# A minibinder interface with a MarR family protein

The target is a MarR family protein from Eubacteriales.

Target sequence: MEYVIRLKRIYLPADVSDGHRILVDRLWPRGVSKEKAQIEYWHKEIAPSQVLRNQFHGGKITYAQFKQLYMDELEGNPESGLFVDGCRKWLETDCVTFLFGTKNEEENNAVVLRDWIMKKLEMLAFPFD

Starting binder sequence: QLSPSKRAKLEEALRYAESLYETARRFREERAAAGKDDERSEAIASFIAFLERRIEQQRRFLQ

Computed backbone of the complex, before any changes:
């Protein structure tokens, strides 16, 4: 089965092609109403810890360091397995879009999370394609 | 019949599923001890059931 997990800034207009719209940031985005956001689910427990987020946004660590530390948090977080299972179920009916707030669309927590989730989904599906 | 490389990959996937199962069961036990019984408890139970089936399937492929 082919998994489609997209990344999109929450400030862009919602579209039906987004499928299941899941906010993966810890904090609610400034200036976005609940009605405008049209999120299906906000899973803030999966987001990087506040300490880690502050270190990265404050320039204290590189993206490479942030990526490894966030992956370590995901491996130790019991909520991570539940989120993997949630994504598996959502993908049965539509694509999934992880929503995030940062302007840096290439180096952010949602990129790390998508890649991590895709790997875990592959492991759980093996060898039953 | 599984190739040696495919067998190794399946063994790794099985270890991951078993690790998730242990974590999920421990999480459920901790929540039960704290008196929690809500939507999260149902999601955990559903996940455990899924893992039990997947682990059984993976083990059968290795036998």
């Amino acid at each position: 089965m082919e998994y489609v997990i997209r990344l999109k800034r929450i400030y862009l207009p919602a579209d039906v092609s987004d499928g299941h719209r899941i906010l993966v940031d810890r904090l609610w985005p400034r200036g976005v109403s609940k009605e405008k956001a049209q999120i299906e689910y906000w899973h803030k427990e999966i987001a990087p810890s506040q300490v880690l987020r502050n270190q990265f946004h404050g320039g204290k660590i590189t993206y490479a360091q942030f990526k490894q530390l966030y992956m370590d948090e995901l491996e130790g977080n019991p909520e991570s397995g539940l989120f993997v299972d949630g994504c598996r179920k959502w993908l049965e009916t539509d694509c999934v879009t992880f929503l995030f707030g940062t302007k840096n669309e290439e180096e952010n927590n949602a990129v790390v999370l998508r890649d991590w989730i895709m790997k875990k989904l592959e492991m759980l599906a093996f060898p039953f394609d | 019949q599984l190739s040696p490389s495919k067998r190794a990959k399946l063994e790794e996937a099985l270890r991951y599923a078993e690790s998730l199962y242990e974590t999920a069961r421990r999480f459920r036990e901790e929540r039960a001890a704290a008196g929690k019984d809500d939507e999260r408890s149902e999601a955990i139970a559903s996940f455990i059931a899924f893992l039990e089936r997947r682990i059984e399937q993976q083990r059968r492929f290795l036998q």

All structures and binding effects described here are predicted from computer-generated interfaces, and none is measured.

## The binder near target F126

With K6E/A33G, predicted binding holds steady. Position 6, early in binder helix 1, only grazes target F126 as either lysine or glutamate, and position 33 makes no lasting target contact. Binder L10 loses touch with target P127, and binder A13 with F126, at no evident cost. The starting design remains the running best.

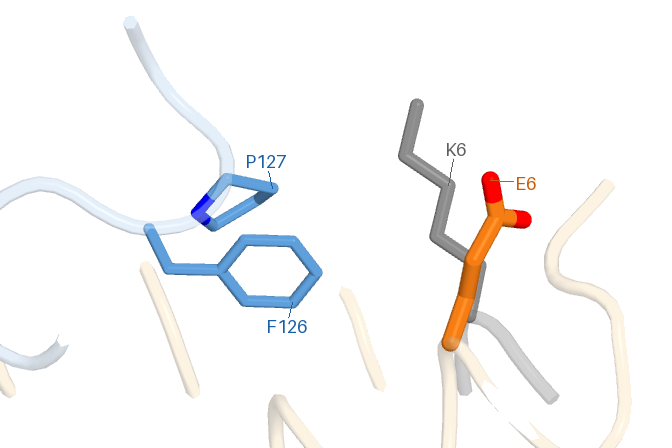
K6E near target F126 and P127, with the old side chain in gray, the new one in orange and target residues in blue. Dashes in these pictures mark polar contacts in a single prediction; a bond that most other predictions lack is treated as absent in the text.

For K6E/K9R, the model indicates improved binding. Binder E6 again only grazes target F126, while R9 lies against that ring as the lysine did. Since K6E also appears in the previous, neutral mutant, K9R is the likelier contributor, perhaps because its flat guanidinium group suits an aromatic surface. This mutant becomes the running best.

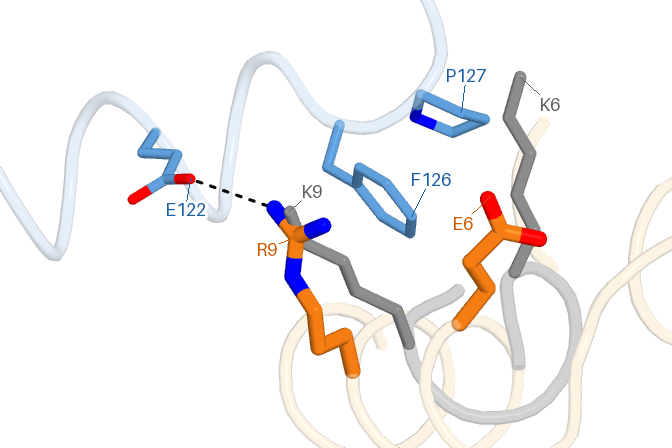
K9R and K6E with target E122, F126 and P127.

The binder carrying L10F/L51Y is predicted to fall far below the running best. In helix 1, F10 extends the leucine's contact with target F126 to P127. In helix 2, Y51 replaces a marginal contact with target L124 by packing and hydrogen bonding with D85. However, binder R9 leaves target F126, and binder E12 and A13 leave M123. The added bulk may unsettle helix 1, and neither mutation is kept.

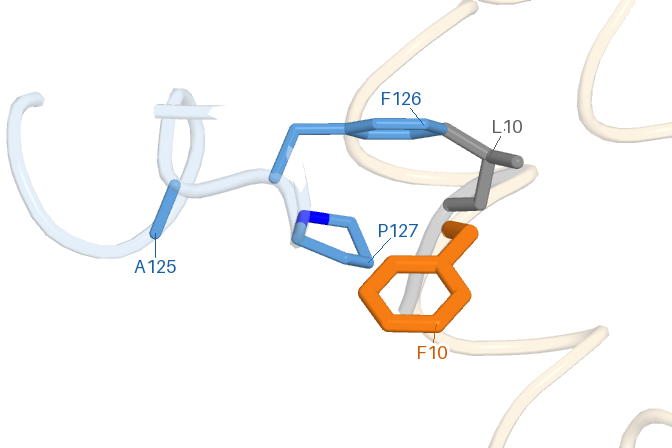
L10F with target A125, F126 and P127, the old binder overlaid on the new pose.

## Contacts around target D85 and F128

For E6Q/F47K, the predicted outcome is a large loss of affinity. Binder E6 is peripheral, whereas F47 in helix 2 covers target G81, L82 and D85. A lysine might seem a natural partner for D85, but it removes a flat ring and could bury a charge against L82. The mutant has no reliable modeled pose, so this explanation is conjecture.

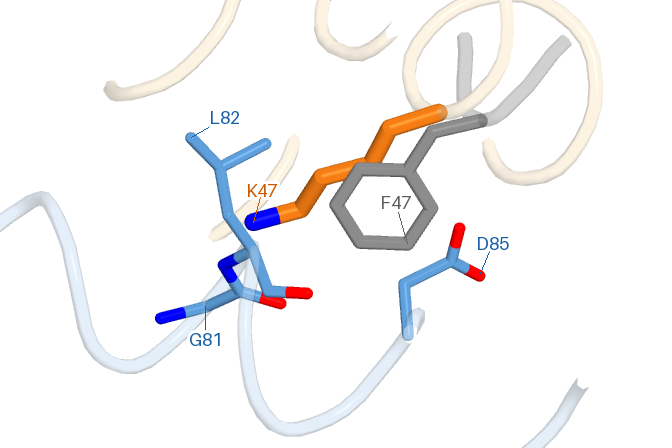
F47K with target G81, L82 and D85.

The affinity expected of L10G/E39A is an improvement over the running best. Glycine gives up most of the leucine's contact with target F126, and position 39 in helix 2 has no persistent contact in either form. Meanwhile, binder A13 and F61 gain contact with F126, and binder Q58 adds a hydrogen bond to the backbone of target M123. Removing the side chain may let both helices settle around F126, although E39A could also contribute. Both mutations are carried forward.

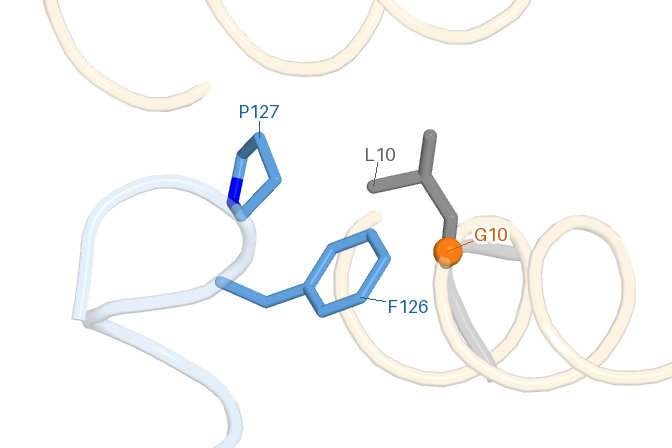
L10G with target F126 and P127.

Modeling F47H/Q58F suggests that it enhances binding. Binder H47 retains the contacts with target G81, L82 and D85, offering a more polar ring beside the aspartate. Farther along helix 2, F58 trades the glutamine's hydrogen bonds to the backbone of target M123 and F126 for hydrophobic packing against L124 and F128. Binder F61 also reaches target F128, and binder R54 gains a salt bridge to target D129. The pair joins the running best, with the share of each mutation unresolved.

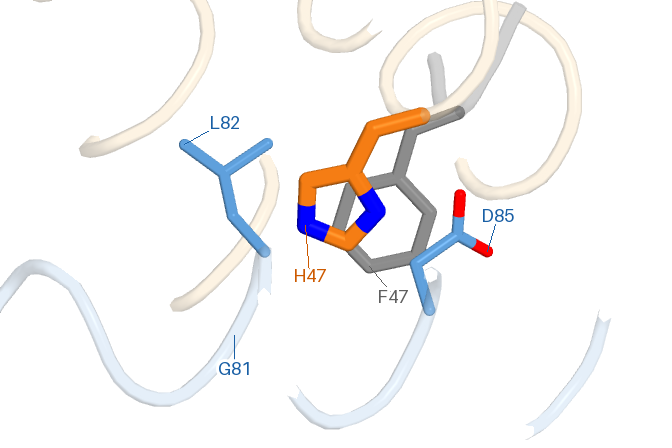
F47H with target G81, L82 and D85.

With T23S/F58L, predicted binding weakens sharply. Both side chains shrink. In helix 1, serine lacks the threonine's methyl group and nearly loses target P78, while L58 keeps target F128 but no longer reaches L124. Binder F27 also loses target L82. Thinner packing at both ends of the interface plausibly explains the decline, and the mutant is discarded.

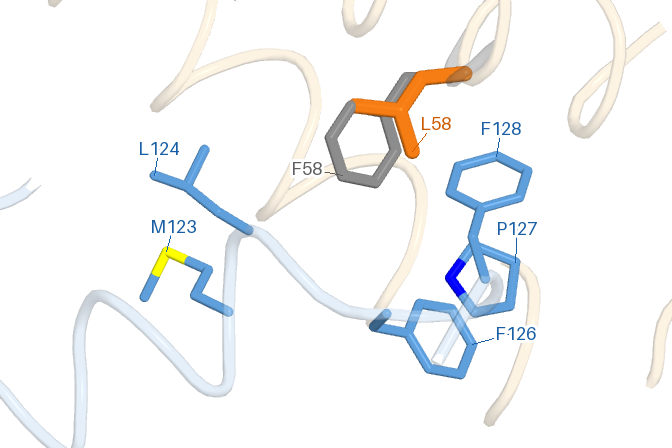
F58L with target M123, L124, F126, P127 and F128.

For L20Y/R54Y, the model indicates severely impaired binding. In the running best, L20 in helix 1 rests against target G81, where a tyrosine may not fit. Binder R54 hydrogen bonds to the backbone of target L124, packs against F128 and pairs with D129, and tyrosine cannot supply that salt bridge. Without a dependable pose for this mutant, the loss cannot be traced to particular contacts.

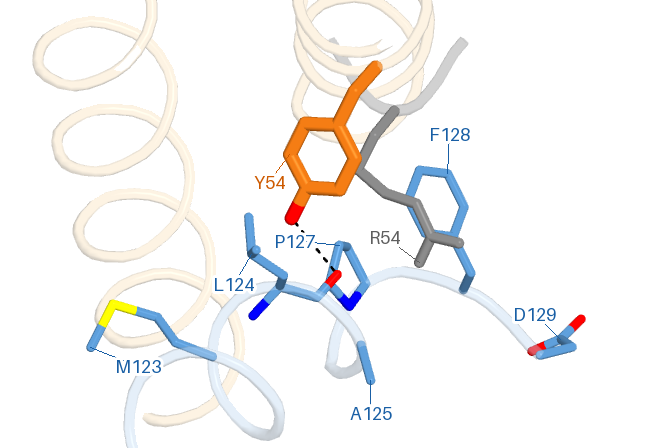
R54Y with target M123, L124, A125, P127, F128 and D129.

## Surfaces around target P78 and M123

The binder carrying E6Q/F27M is predicted to match the running best. Binder Q6 loosens the contact that E6 now makes with target F126. In helix 1, M27 retains the phenylalanine's contacts with target P78 and E79 but loses L82. Neither mutation is adopted, though the apparent tolerance of E6Q points to F47K as the main liability in E6Q/F47K.

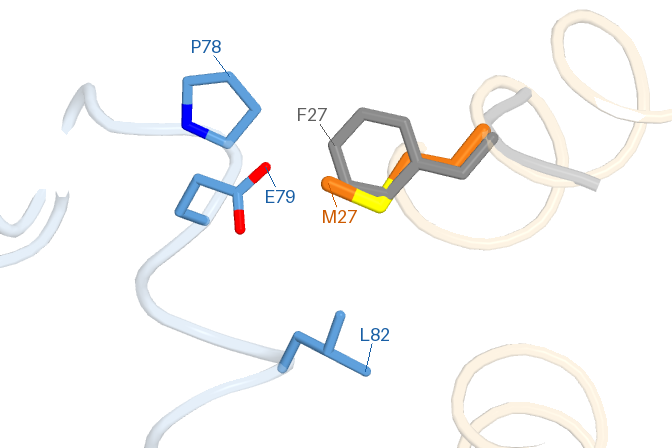
F27M with target P78, E79 and L82.

For E12M/Y16F, the predicted outcome is a loss of affinity. Both helix 1 positions keep their partners: M12 lies against target M123, and F16 against K120, M123 and L124. Elsewhere, binder L20 shifts from target G81 to L124, and binder F61 loses target F128. The glutamate's charge or the tyrosine's hydroxyl may matter, but the contacts do not clearly explain the result.

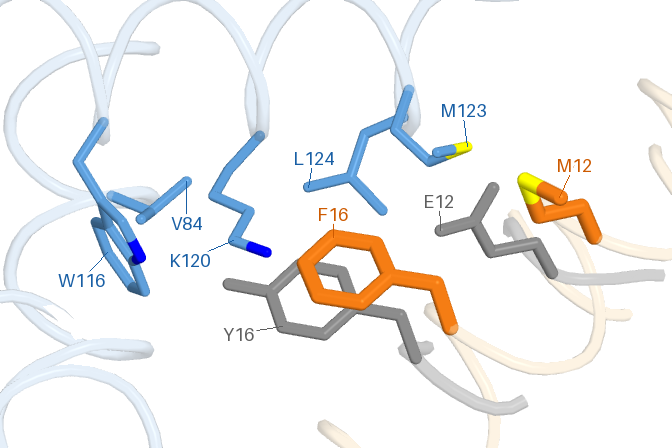
Y16F and E12M with target V84, W116, K120, M123 and L124.

The affinity expected of F27M/F61L does not depart from that of the running best. Here binder M27 covers target P78, E79 and L82, just as the phenylalanine does. At the end of helix 2, L61 keeps target P127 and F128 while losing F126. Both positions seem to accept a nonaromatic hydrophobic residue, and the running best is unchanged.

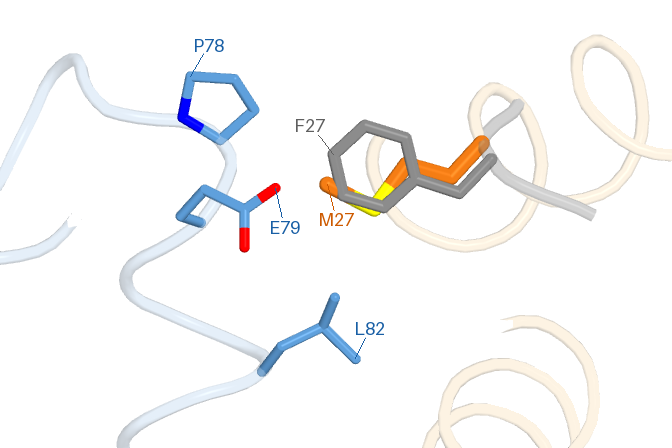
F27M with target P78, E79 and L82.

Modeling R9K/H47F suggests that it impairs binding. The two reversions preserve their direct contacts, binder K9 with target F126 and binder F47 with target G81, L82 and D85, although binder L20 moves from G81 to L124. The result supports keeping arginine and histidine together, without showing which matters more.

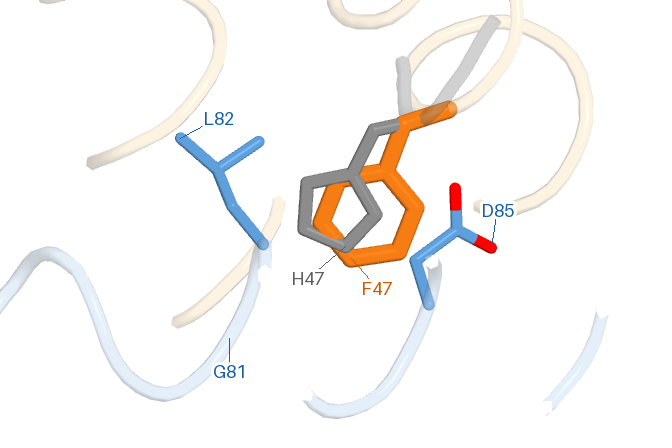
H47F with target G81, L82 and D85.

With A13F/S46N, predicted binding weakens greatly. Binder A13 sits against target M123, and the much larger F13 also reaches E122 and F126 as the pose shifts. Binder R9 leaves target F126 for a salt bridge with E122, binder E12 loses target M123, and binder Y16 loses target L124. In helix 2, N46 forfeits the serine's hydrogen bond to target K89. Crowding at position 13 and the missing bond may both contribute, so additional contacts need not mean a better fit.

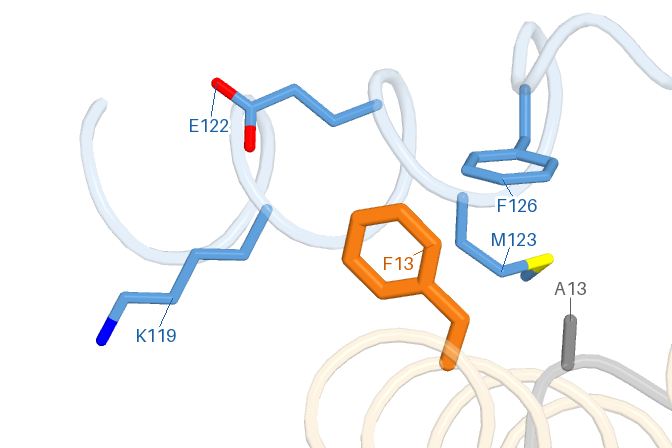
A13F with target K119, E122, M123 and F126.

## The margins near target D129 and E79

For E6K/R9K, the model indicates impaired binding. Both binder residues leave target F126, with K6 merely brushing D129 and K9 finding no stable partner. Binder R54 also loses target F128 and its salt bridge to D129. The restored K6 may compete for that aspartate, but R9K is common to both unfavorable reversion mutants, which strengthens the case for arginine.

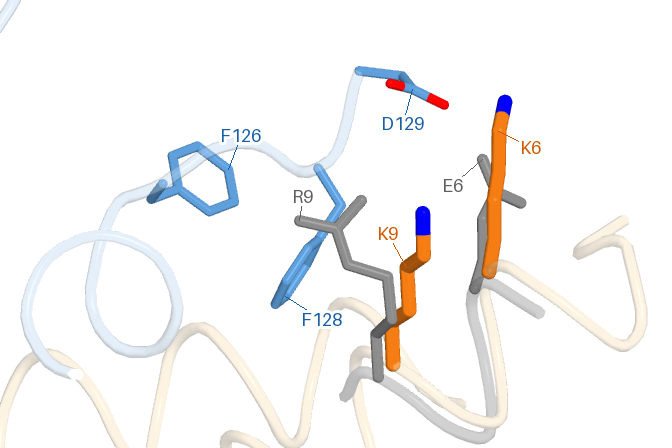
E6K and R9K with target F126, F128 and D129.

The binder carrying T23M/R40N is predicted to bind far less well than the running best. Binder M23 keeps target P78 and extends to G76. Early in helix 2, however, the short, neutral N40 loses the arginine's salt bridge to target E79 and makes no lasting contact. That loss is a plausible cause, though the longer side chain at position 23 may also fit poorly.

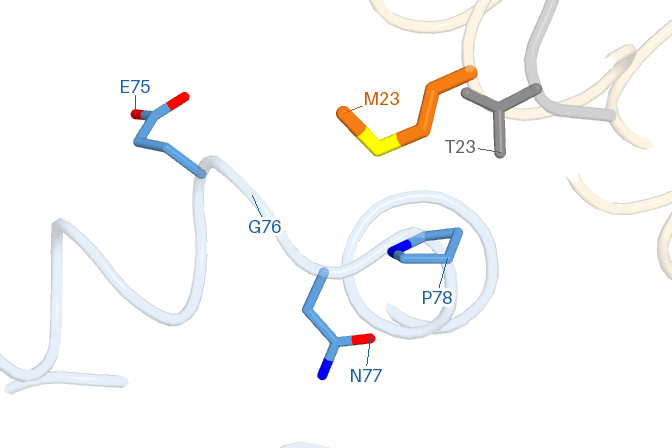
T23M with target E75, G76, N77 and P78.

For R54K/F61L, the predicted outcome is a loss of affinity. Binder L61 again loses target F126, a change tolerated in F27M/F61L, which implicates R54K. The lysine keeps the hydrogen bond to the backbone of target L124 but loses both F128 and D129. Positive charge alone appears insufficient, probably because arginine's longer, broader side chain can engage all three partners at once.

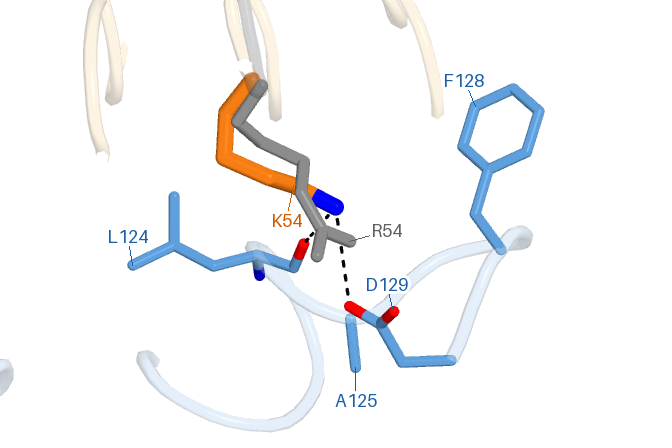
R54K with target L124, A125, F128 and D129.

## What the target wants from a binder

The best design overall carries K6E/K9R/L10G/E39A/F47H/Q58F. It has a confidently modeled interface and is predicted to bind far better than the starting design.

Final binder sequence: QLSPSERARGEEALRYAESLYETARRFREERAAAGKDDARSEAIASHIAFLERRIEQFRRFLQ

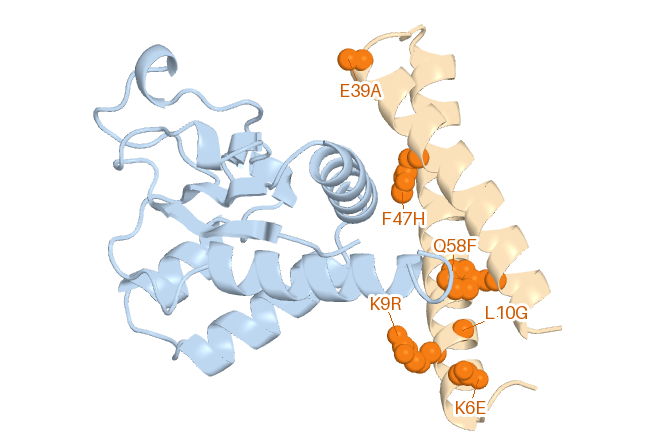
The whole final complex, with the target in pale blue, the binder in pale orange and side chains that differ from the start as orange spheres.

Because the mutations come in pairs, preferences at single positions remain inferences. Around target M123, L124 and F126, the predictions favor arginine at binder position 9, small residues at 10 and 13, and retention of E12 and Y16. At target F128 and its neighbors, they favor arginine at binder position 54, which also reaches D129, and phenylalanine at 58, with either phenylalanine or leucine at 61.

Along the target segment from P78 to K89, the favored binder has L20 against G81, a compact threonine at 23 against P78, and phenylalanine or methionine at 27. It keeps R40 paired with target E79, S46 hydrogen bonded to target K89, and a ring at 47, probably best as histidine, over target G81, L82 and D85.

The predictions disfavor mutants that put bulky aromatics at binder positions 10, 13, 20 or 51, lysine at 9, 47 or 54, or a smaller hydrophobic residue at 58, as well as those that give up the polar contacts with target E79, K89 and D129.